Researcher: Which surface of the target does the binder cover?

Modeller: The target is a DUF4333 domain-containing protein from Actinomycetes. The antibody Fv covers its C-terminal tail, the neighbouring strands and loops, and the edge of a helix. All structures and binding effects here are computed estimates, untested by experiment.

Researcher: The target sequence is: MSADSLEDQLADALEKDVGQRPDKVECSGDLEGEVGAEQRCSLTAGPDELGVDVTVTEVDGTDVDFDYVVDQMP

The starting Fv, numbered sequentially along each chain, is: VH: QVQLQESGGGLVQPRGSLKLSCAASGFTFSSYWANWVRQAPGKGLEWVARIEKKLNGYATYYADSVRDRFTISRDDSQSMLYLQMNNLKTEDTGIYYCVRFNFKEAKVYWGQGTTLTVSS VL: DIQLTQSPSSLAVSAGEKVTMNCKSSQNLKLILLGKNVLAWYRQKPGQSPKLLIYWASTRASGVPDRFTGSGSGTDFTLTISSVQAEDLAVYYCKQYRNLDTFGGGTKLEIK

Predicted complex (target, then binder):
């Protein structure tokens, strides 16, 4: 999955999950089509910048499913 | 199972140096951020430093009270976290914990702590 | 620097009573995108390492009993224990994780 495609799909997933689309999503590179592959992305929303880790959970042919975790350190 | 074990504490004179270690086991250490938190005798908790994982470029962050004197580092091949402490002051005295968060379990893991005493 | 002020500094109650303690932040802790407050509550029993109770201001951590409730938003936050038990003897800390990490000074809870 290209970085541009990942950025769009991550923005879509965030909008679906939290009801608001980030102003910008920037990923450090492509997401490999292999379960457990990881990528680092950043989200911008107004004054906030949040880091996000993306992990491939399932590969079905050309379709790649992923989870994301926003940076947390409670 | 999951364990964090601190070591290397002791008695040090002011302006001295000491290096703390934390051995991690029972989980994939390289997949987690790691922190040091301290507690002076009879006092509250103070976050000291954090090192992020390889995916984050091993970025480091420090509390103002220790910036430029302390250096956090990690060795993922040995599952070790370190804290190099230089120019120690009496206010650095306390118990030092290594700490990490597991978002899937919604749980923070703490070690048992190692004690640093800075006294003349 | 984000400062957290906890009140009261200590209190004593009988078992079964309701306890409320407060944490005030010098800055807003609500993230715009997530709509979540980056505030946690910890409990430290005598002689033990701290334990996470609450994160995102109101989400219970794993294994934390229902009697612990976190609430509040923005700058004002509350931890409530609905029916205090003897094992709740501890110091309670709030922690912000919006910009670096900062702990409050703590609230000591004693059981009469």
């Amino acid at each position: 999955m290209s970085a541009d495609s990942l950025e769009d799909q991550l923005a879509d997933a965030l909008e679906k999950d939290v009801g608001q689309r980030p102003d910008k999503v920037e990923c450090s590179g492509d997401l490999e089509g292999e379960v457990g592959a990881e990528q680092r992305c950043s989200l911008t929303a107004g004054p906030d910048e949040l880091g996000v880790d993306v992990t491939v959970t399932e590969v079905d042919g050309t379709d790649v499913d992923f989870d994301y975790v926003v940076d947390q350190m409670p | 199972q999951v364990q964090l074990q601190e070591s290397g504490g002791g008695l040090v004179q002011p302006r001295g140096s000491l290096k703390l270690s934390c051995a991690a086991s029972g989980f994939t250490f390289s997949s987690y951020w790691a922190n040091w938190v301290r507690q002076a005798p009879g006092k509250g908790l103070e976050w000291v430093a954090r090192i992020e994982k390889k995916l984050n470029g091993y970025a480091t962050y420090y509390a103002d009270s220790v910036r430029d004197r302390f250096t956090i580092s990690r060795d993922d091949s040995q599952s070790m976290l370190y804290l190099q402490m230089n120019n120690l002051k009496t206010e650095d005295t306390g118990i030092y914990y290594c700490v990490r968060f597991n978002f899937k379990e919604a749980k923070v893991y703490w070690g048992q702590g190692t004690t640093l005493t800075v006294s003349s | 620097d984000i400062q957290l002020t906890q009140s009261p500094s200590s209190l004593a109650v009988s078992a079964g009573e309701k306890v409320t303690m407060n944490c005030k932040s010098s800055q807003n802790l609500k993230l715009i995108l997530l709509g979540k407050n980056v505030l946690a509550w910890y409990r430290q029993k005598p002689g033990q390492s701290p334990k996470l109770l609450i994160y995102w201001a109101s989400t219970r951590a794993s294994g934390v009993p229902d009697r612990f409730t976190g609430s509040g938003s923005g700058t004002d936050f509350t931890l409530t224990i609905s029916s205090v038990q003897a094992e709740d003897l501890a110091v309670y800390y709030c922690k912000q994780y919006r910009n670096l990490d900062t702990f409050g000074g703590g609230t000591k809870l004693e059981i009469k």

Each trial is compared with the template, the best design so far. What does VL Tyr97Ile do in CDR-L3?

Modeller: It is predicted to weaken binding. Tyr97 lies against target Met73 and Pro74, whereas isoleucine only grazes Gln72. Other binder residues also lose contact with the tail, suggesting that the ring helps seat it.

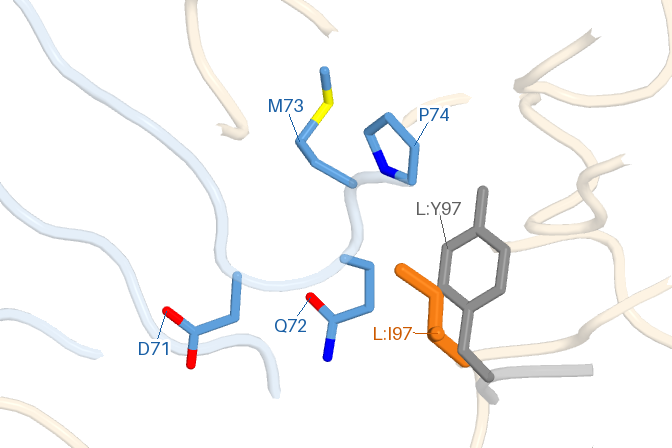
VL Tyr97Ile near target Met73 and Pro74, with the old side chain gray, the new one orange and the target's residues blue. In every panel, a dashed line is a polar contact in that particular model; a bond that most other predictions lack is treated as absent in the text.

Researcher: And VH Phe101Met, in CDR-H3?

Modeller: Predicted binding is about the same, so the template stays. Phenylalanine touches target Gln72, Met73 and Pro74. Methionine keeps only Met73, which VH Phe103 now also reaches, perhaps compensating.

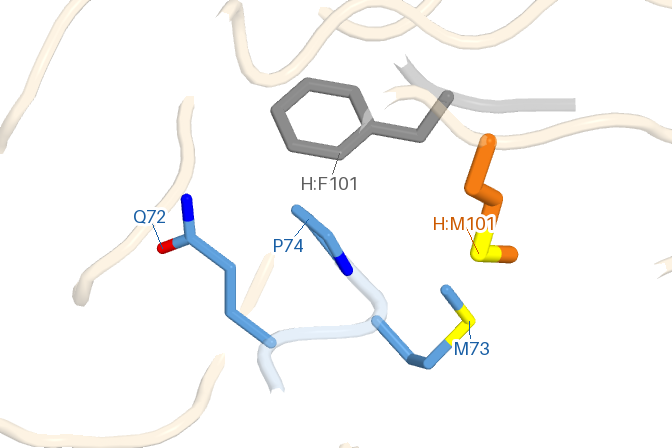
VH Phe101Met beside target Gln72, Met73 and Pro74.

Researcher: What about VH Asn35Leu and Arg50Gln with VL Leu33Ser?

Modeller: Together they are predicted to destabilize the complex. VH Leu35 still touches target Met73, but Gln50 loses it. In CDR-L1, Ser33 gives up packing against target Gln20, Pro22 and Leu43 and hydrogen-bonds to Asp48. Lost hydrophobic contact may be the cost, though no swap is isolated.

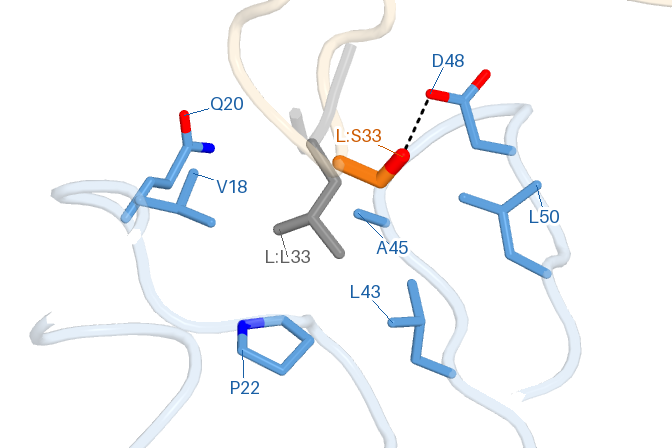
VL Leu33Ser among target Gln20, Pro22, Leu43 and Asp48.

Researcher: How do VL Leu34Glu and Lys95Arg fare?

Modeller: Predicted binding is weaker. Position 34 moves from target Leu50 to Val18, putting a charge against a nonpolar side chain. In CDR-L3, Lys95 hydrogen-bonds to the backbone of target Met73 and Pro74, while arginine hardly reaches Pro74, and nearby VL packing on that proline disappears. Either swap could be responsible.

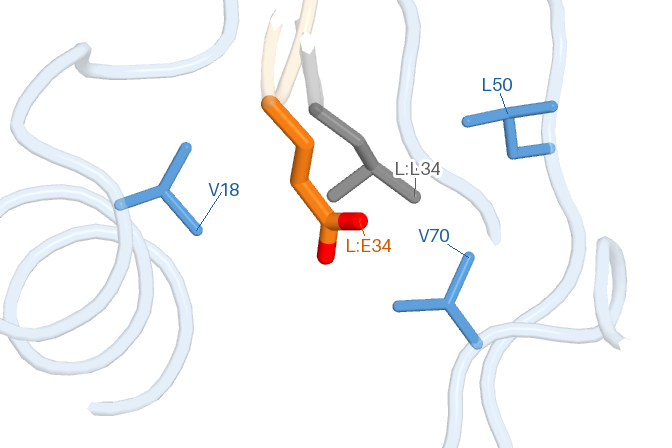
VL Leu34Glu near target Val18, Leu50 and Val70.

Researcher: Suppose VH Phe101Val comes with VL Leu34Phe.

Modeller: Predicted binding is essentially unchanged, and neither is kept. Val101 retains only target Met73. Phe34 extends from target Leu50 to Leu14, Val18 and Val70, while VL Leu33 loses Leu43. Gains and losses may cancel.

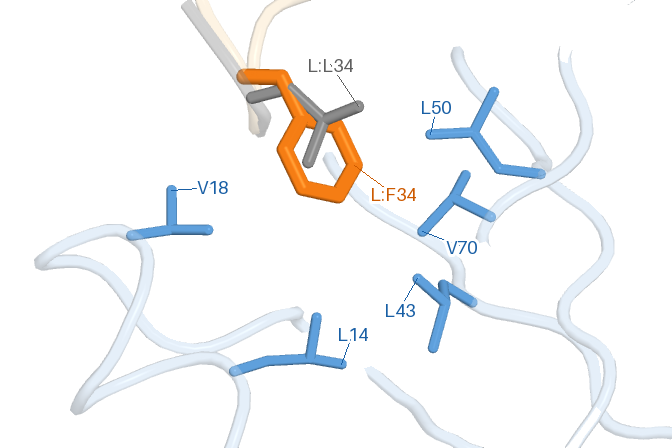
VL Leu34Phe with target Leu14, Val18, Leu50 and Val70.

Researcher: What happens with VH Lys53Tyr plus VL Ile32Gly and Lys36Gln?

Modeller: They are predicted to weaken binding greatly, and the Fv has no reliable placement. In the template, VH Lys53 forms a salt bridge with target Asp53, VL Ile32 touches Pro47 and bonds through its backbone to Asp48, and VL Lys36 has no lasting contact. Losing the bridge or loosening CDR-L1 with glycine could contribute.

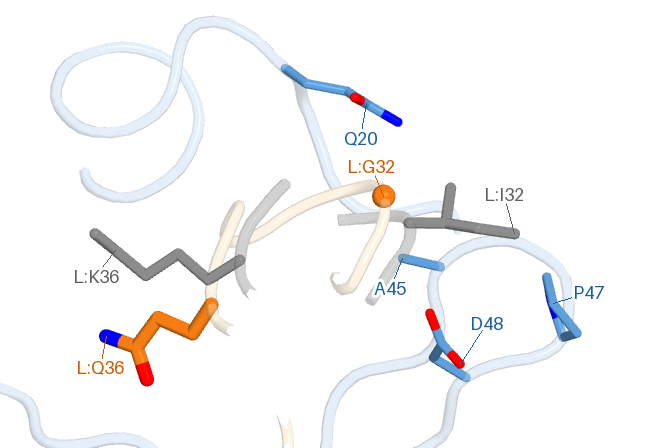
VL Ile32Gly and Lys36Gln near target Pro47 and Asp48.

Researcher: And VH Asn35Phe with Leu55Ile?

Modeller: This pair is predicted to destabilize the complex. Position 35 touches target Met73 either way. In CDR-H2, Leu55 spans target Glu38, Gln39, Arg40 and Asp53, but isoleucine keeps only Gln39 and Arg40. Its earlier branching may suit these strands less well, although Phe35 could also matter.

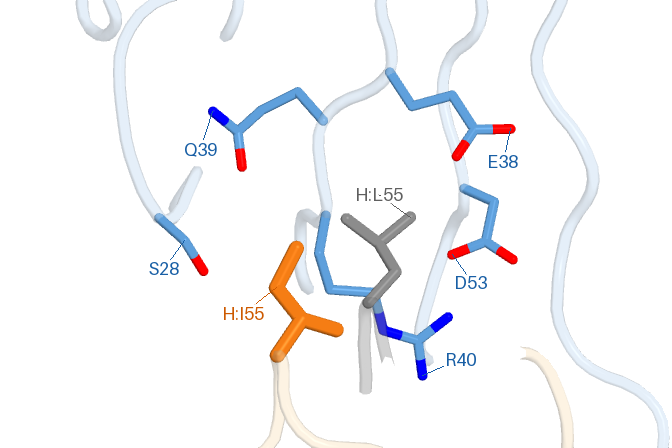
VH Leu55Ile against target Glu38, Gln39, Arg40 and Asp53.

Researcher: What comes of VL Leu31Ile and Ser58Asp?

Modeller: Predicted binding is stronger, and this becomes the template. Position 31 in CDR-L1 touches target Leu50 before and after, while position 58 in CDR-L2 makes no steady contact. VL Ile32 loses target Pro47 and VL Leu33 loses Leu43, so the contacts don't explain the gain.

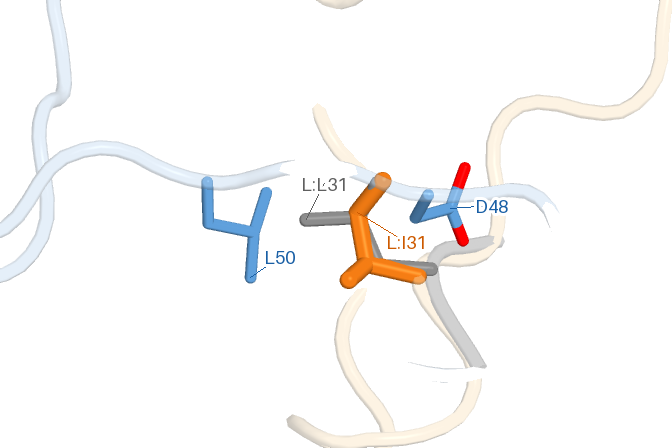
VL Leu31Ile beside target Asp48 and Leu50.

Researcher: How about VL Leu33Lys, Tyr55Met and Asp101Tyr?

Modeller: Predicted binding is far weaker, with no dependable bound arrangement. In the template, Leu33 rests on target Gln20, Pro22 and Ala45, framework Tyr55 meets Pro74, and Asp101 brushes Met73. Adding charge at a largely nonpolar patch while removing a ring from the proline may disturb both sites.

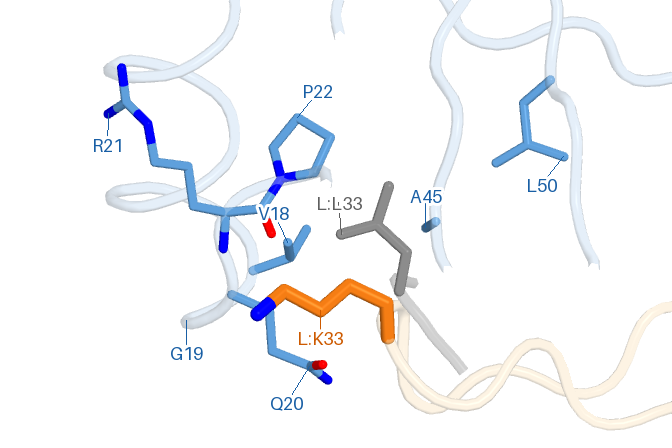
VL Leu33Lys, laid onto the earlier design's pose, near target Gln20, Pro22 and Ala45.

Researcher: What if VH Leu55Ile is paired with Asn56Phe?

Modeller: That is predicted to destabilize the complex severely. Ile55 keeps only target Glu38, while position 56 spreads from Arg40 onto Gln39 and Asp53. New salt bridges join VH Glu52 to target Arg40 and VH Lys53 to Glu38. The bulky ring may force a poorer fit of CDR-H2, despite those bridges.

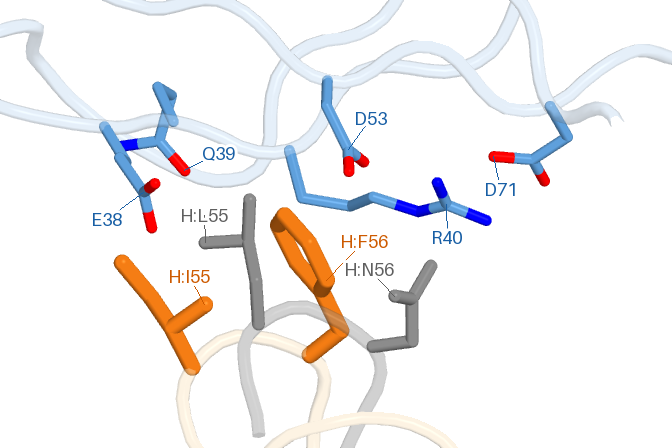
VH Leu55Ile and Asn56Phe by target Glu38, Gln39, Arg40 and Asp53.

Researcher: And VH Asn56Arg alone?

Modeller: It is predicted to weaken binding. Arginine gains a salt bridge to target Asp71 but, like asparagine, lies against Arg40. Repulsion between the positive charges plausibly outweighs the bridge.

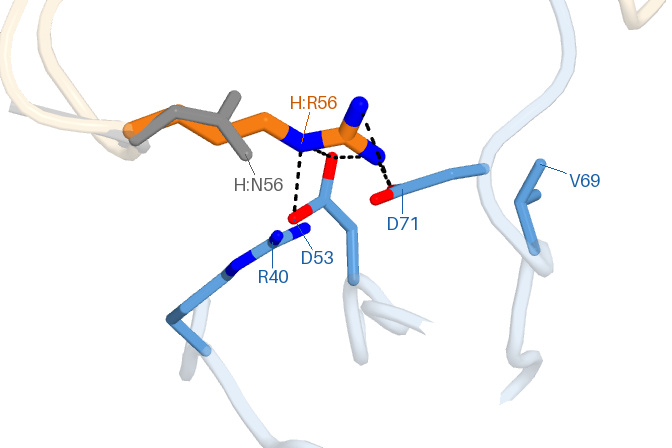
VH Asn56Arg near target Arg40 and Asp71.

Researcher: What does VL Leu33Phe do?

Modeller: It is predicted to strengthen binding and joins the template. Phenylalanine keeps leucine's contacts with target Gln20, Pro22 and Ala45, and adds Leu14, Val18 and Leu43. The ring appears to fill the hydrophobic patch between helix and strand more completely.

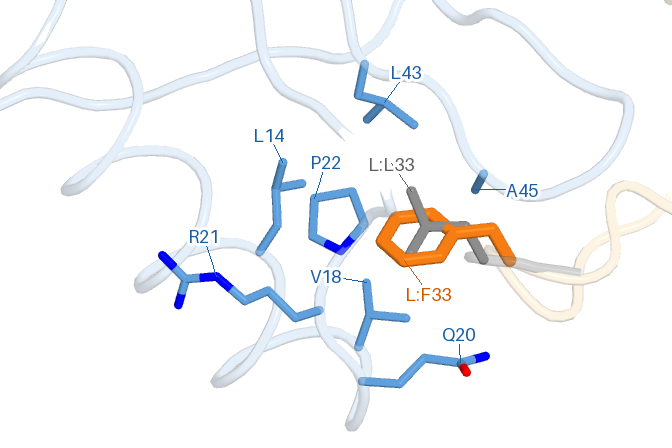
VL Leu33Phe among target Leu14, Val18, Pro22, Leu43 and Ala45.

Researcher: And VH Lys53Leu?

Modeller: Predicted binding is much weaker. The salt bridge to target Asp53 vanishes, and leucine finds no lasting partner. VH Leu55 also loses target Gln39 and Asp53, and VH Asn56 loses Arg40, suggesting that the bridge anchors the loop.

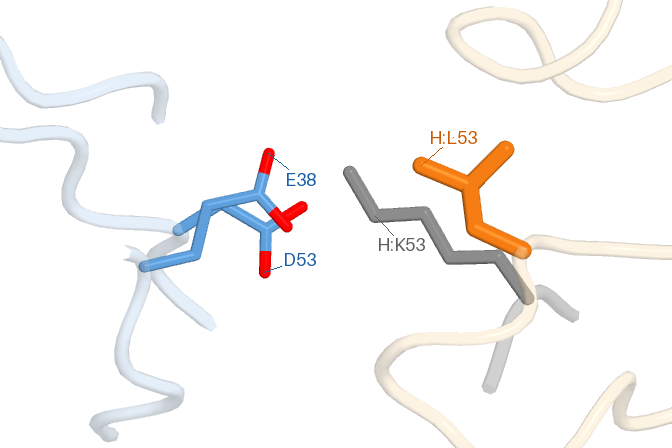
VH Lys53Leu near target Glu38 and Asp53.

Researcher: What about VH Phe29Tyr, Trp33Gln and Lys104Arg?

Modeller: The combination is predicted to weaken binding. Position 29 stays off the target. In CDR-H1, Trp33 covers target Asp71 and Met73, but glutamine keeps only Met73. Arg104, unlike lysine, forms a salt bridge with target Asp67 and touches Val69. That may not repay losing tryptophan's broad ring.

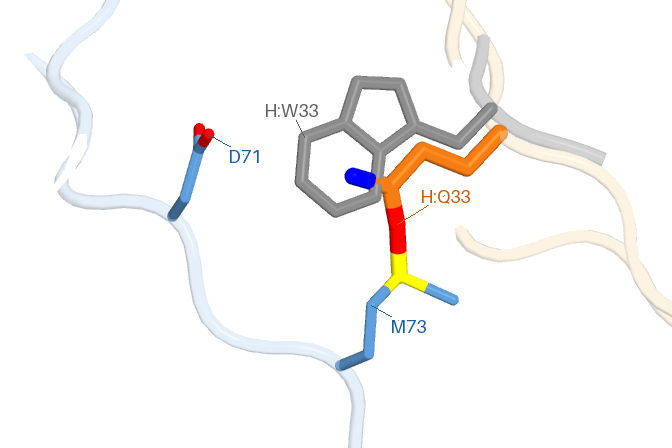
VH Trp33Gln beside target Asp71 and Met73.

Researcher: How does VL Phe33Trp compare?

Modeller: Predicted binding is weaker. Tryptophan keeps phenylalanine's partners, adds target Arg21 and Leu50, and hydrogen-bonds to the Gln20 backbone. However, VL Ile31 loses Leu50, so the larger ring may crowd its own loop.

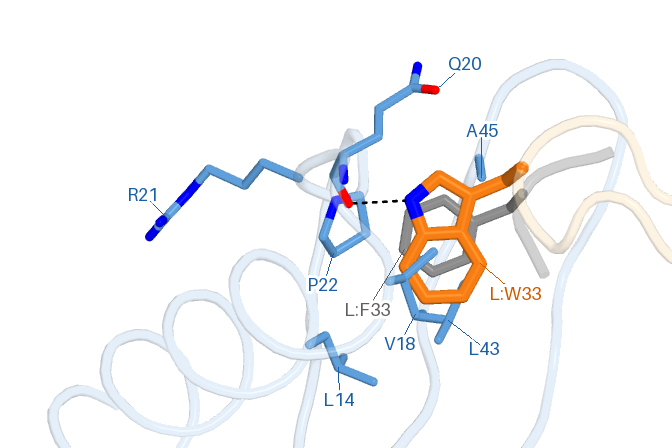
VL Phe33Trp among target Val18, Gln20, Arg21 and Pro22.

Researcher: And VH Phe103Lys with Lys104Arg?

Modeller: They leave predicted binding about level and aren't adopted. Position 103 keeps target Val69 but loses Gln72, and position 104 has no steady partner either way. VL Ile32 and Phe33 gain backbone hydrogen bonds to target Asp48, with no evident net benefit.

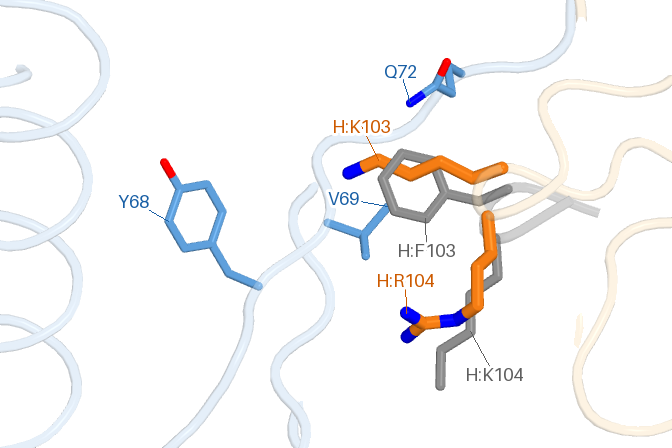
VH Phe103Lys and Lys104Arg near target Val69 and Gln72.

Researcher: What about VL Ile32Ser?

Modeller: Predicted binding hardly changes, so isoleucine stays. It only skims target Asp48, whereas serine makes a backbone hydrogen bond there. Such a bond needs no particular side chain, which may explain the tolerance.

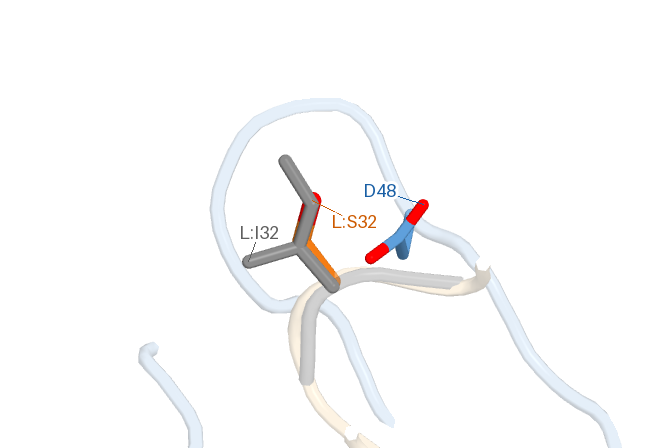
VL Ile32Ser beside target Asp48.

Researcher: And VH Phe103Lys with VL Val38Pro and Arg98Asn?

Modeller: These swaps are predicted to stabilize the complex, and all are kept. Lys103 retains target Val69 and Gln72, and VL position 38 has no steady contact before or after. Asn98 gives up arginine's salt bridge to target Asp48, which now bonds to the backbones of VL Ile32 and Phe33. Proline may stiffen CDR-L1, but no swap can be credited individually.

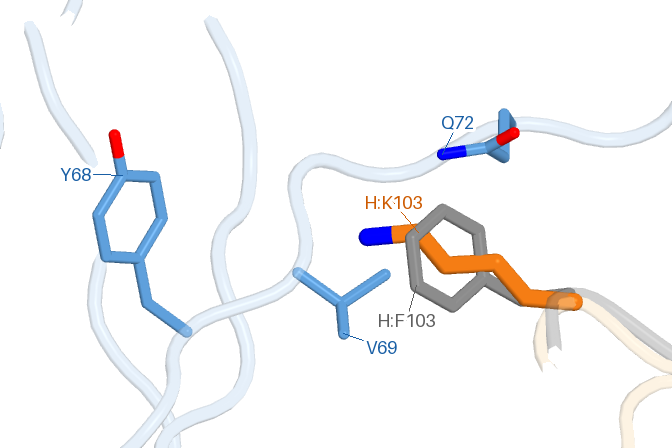
VH Phe103Lys near target Tyr68, Val69 and Gln72.

Researcher: Which design comes out best overall?

Modeller: That one, with far stronger predicted binding than the start and a confidently modelled interface. It carries VH Phe103Lys and VL Leu31Ile, Leu33Phe, Val38Pro, Ser58Asp and Arg98Asn.

Its sequence is: VH: QVQLQESGGGLVQPRGSLKLSCAASGFTFSSYWANWVRQAPGKGLEWVARIEKKLNGYATYYADSVRDRFTISRDDSQSMLYLQMNNLKTEDTGIYYCVRFNKKEAKVYWGQGTTLTVSS VL: DIQLTQSPSSLAVSAGEKVTMNCKSSQNLKIIFLGKNPLAWYRQKPGQSPKLLIYWADTRASGVPDRFTGSGSGTDFTLTISSVQAEDLAVYYCKQYNNLDTFGGGTKLEIK

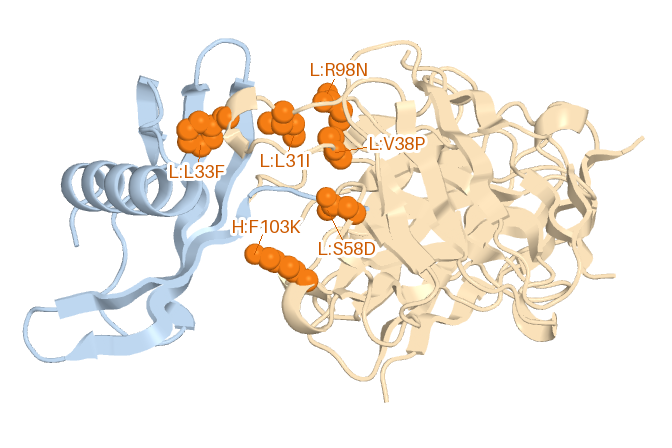
The whole final complex, with the target pale blue, the binder pale orange and side chains that differ from the start as orange spheres.

Researcher: So what does this target want from a binder?

Modeller: The predictions favor enclosing target Met73 and Pro74 with aromatic rings, notably VL Tyr97 and probably VH Trp33, while VL Lys95 hydrogen-bonds to the tail's backbone. On the strands, they favor positively charged VH Lys53 opposite target Asp53, with leucine at VH 55 and a small, neutral residue at VH 56. The patch around target Leu14, Val18 and Leu43 suits phenylalanine at VL 33, with nonpolar VL 31 and 34 covering target Leu50. VH 101, VH 103 and VL 32 appear more tolerant.

They argue against removing the VH Lys53 charge, placing arginine against target Arg40, or overfilling the patch with tryptophan, and probably against polar side chains at VL 33. Extra salt bridges alone don't ensure stronger predicted binding, especially when existing packing is lost.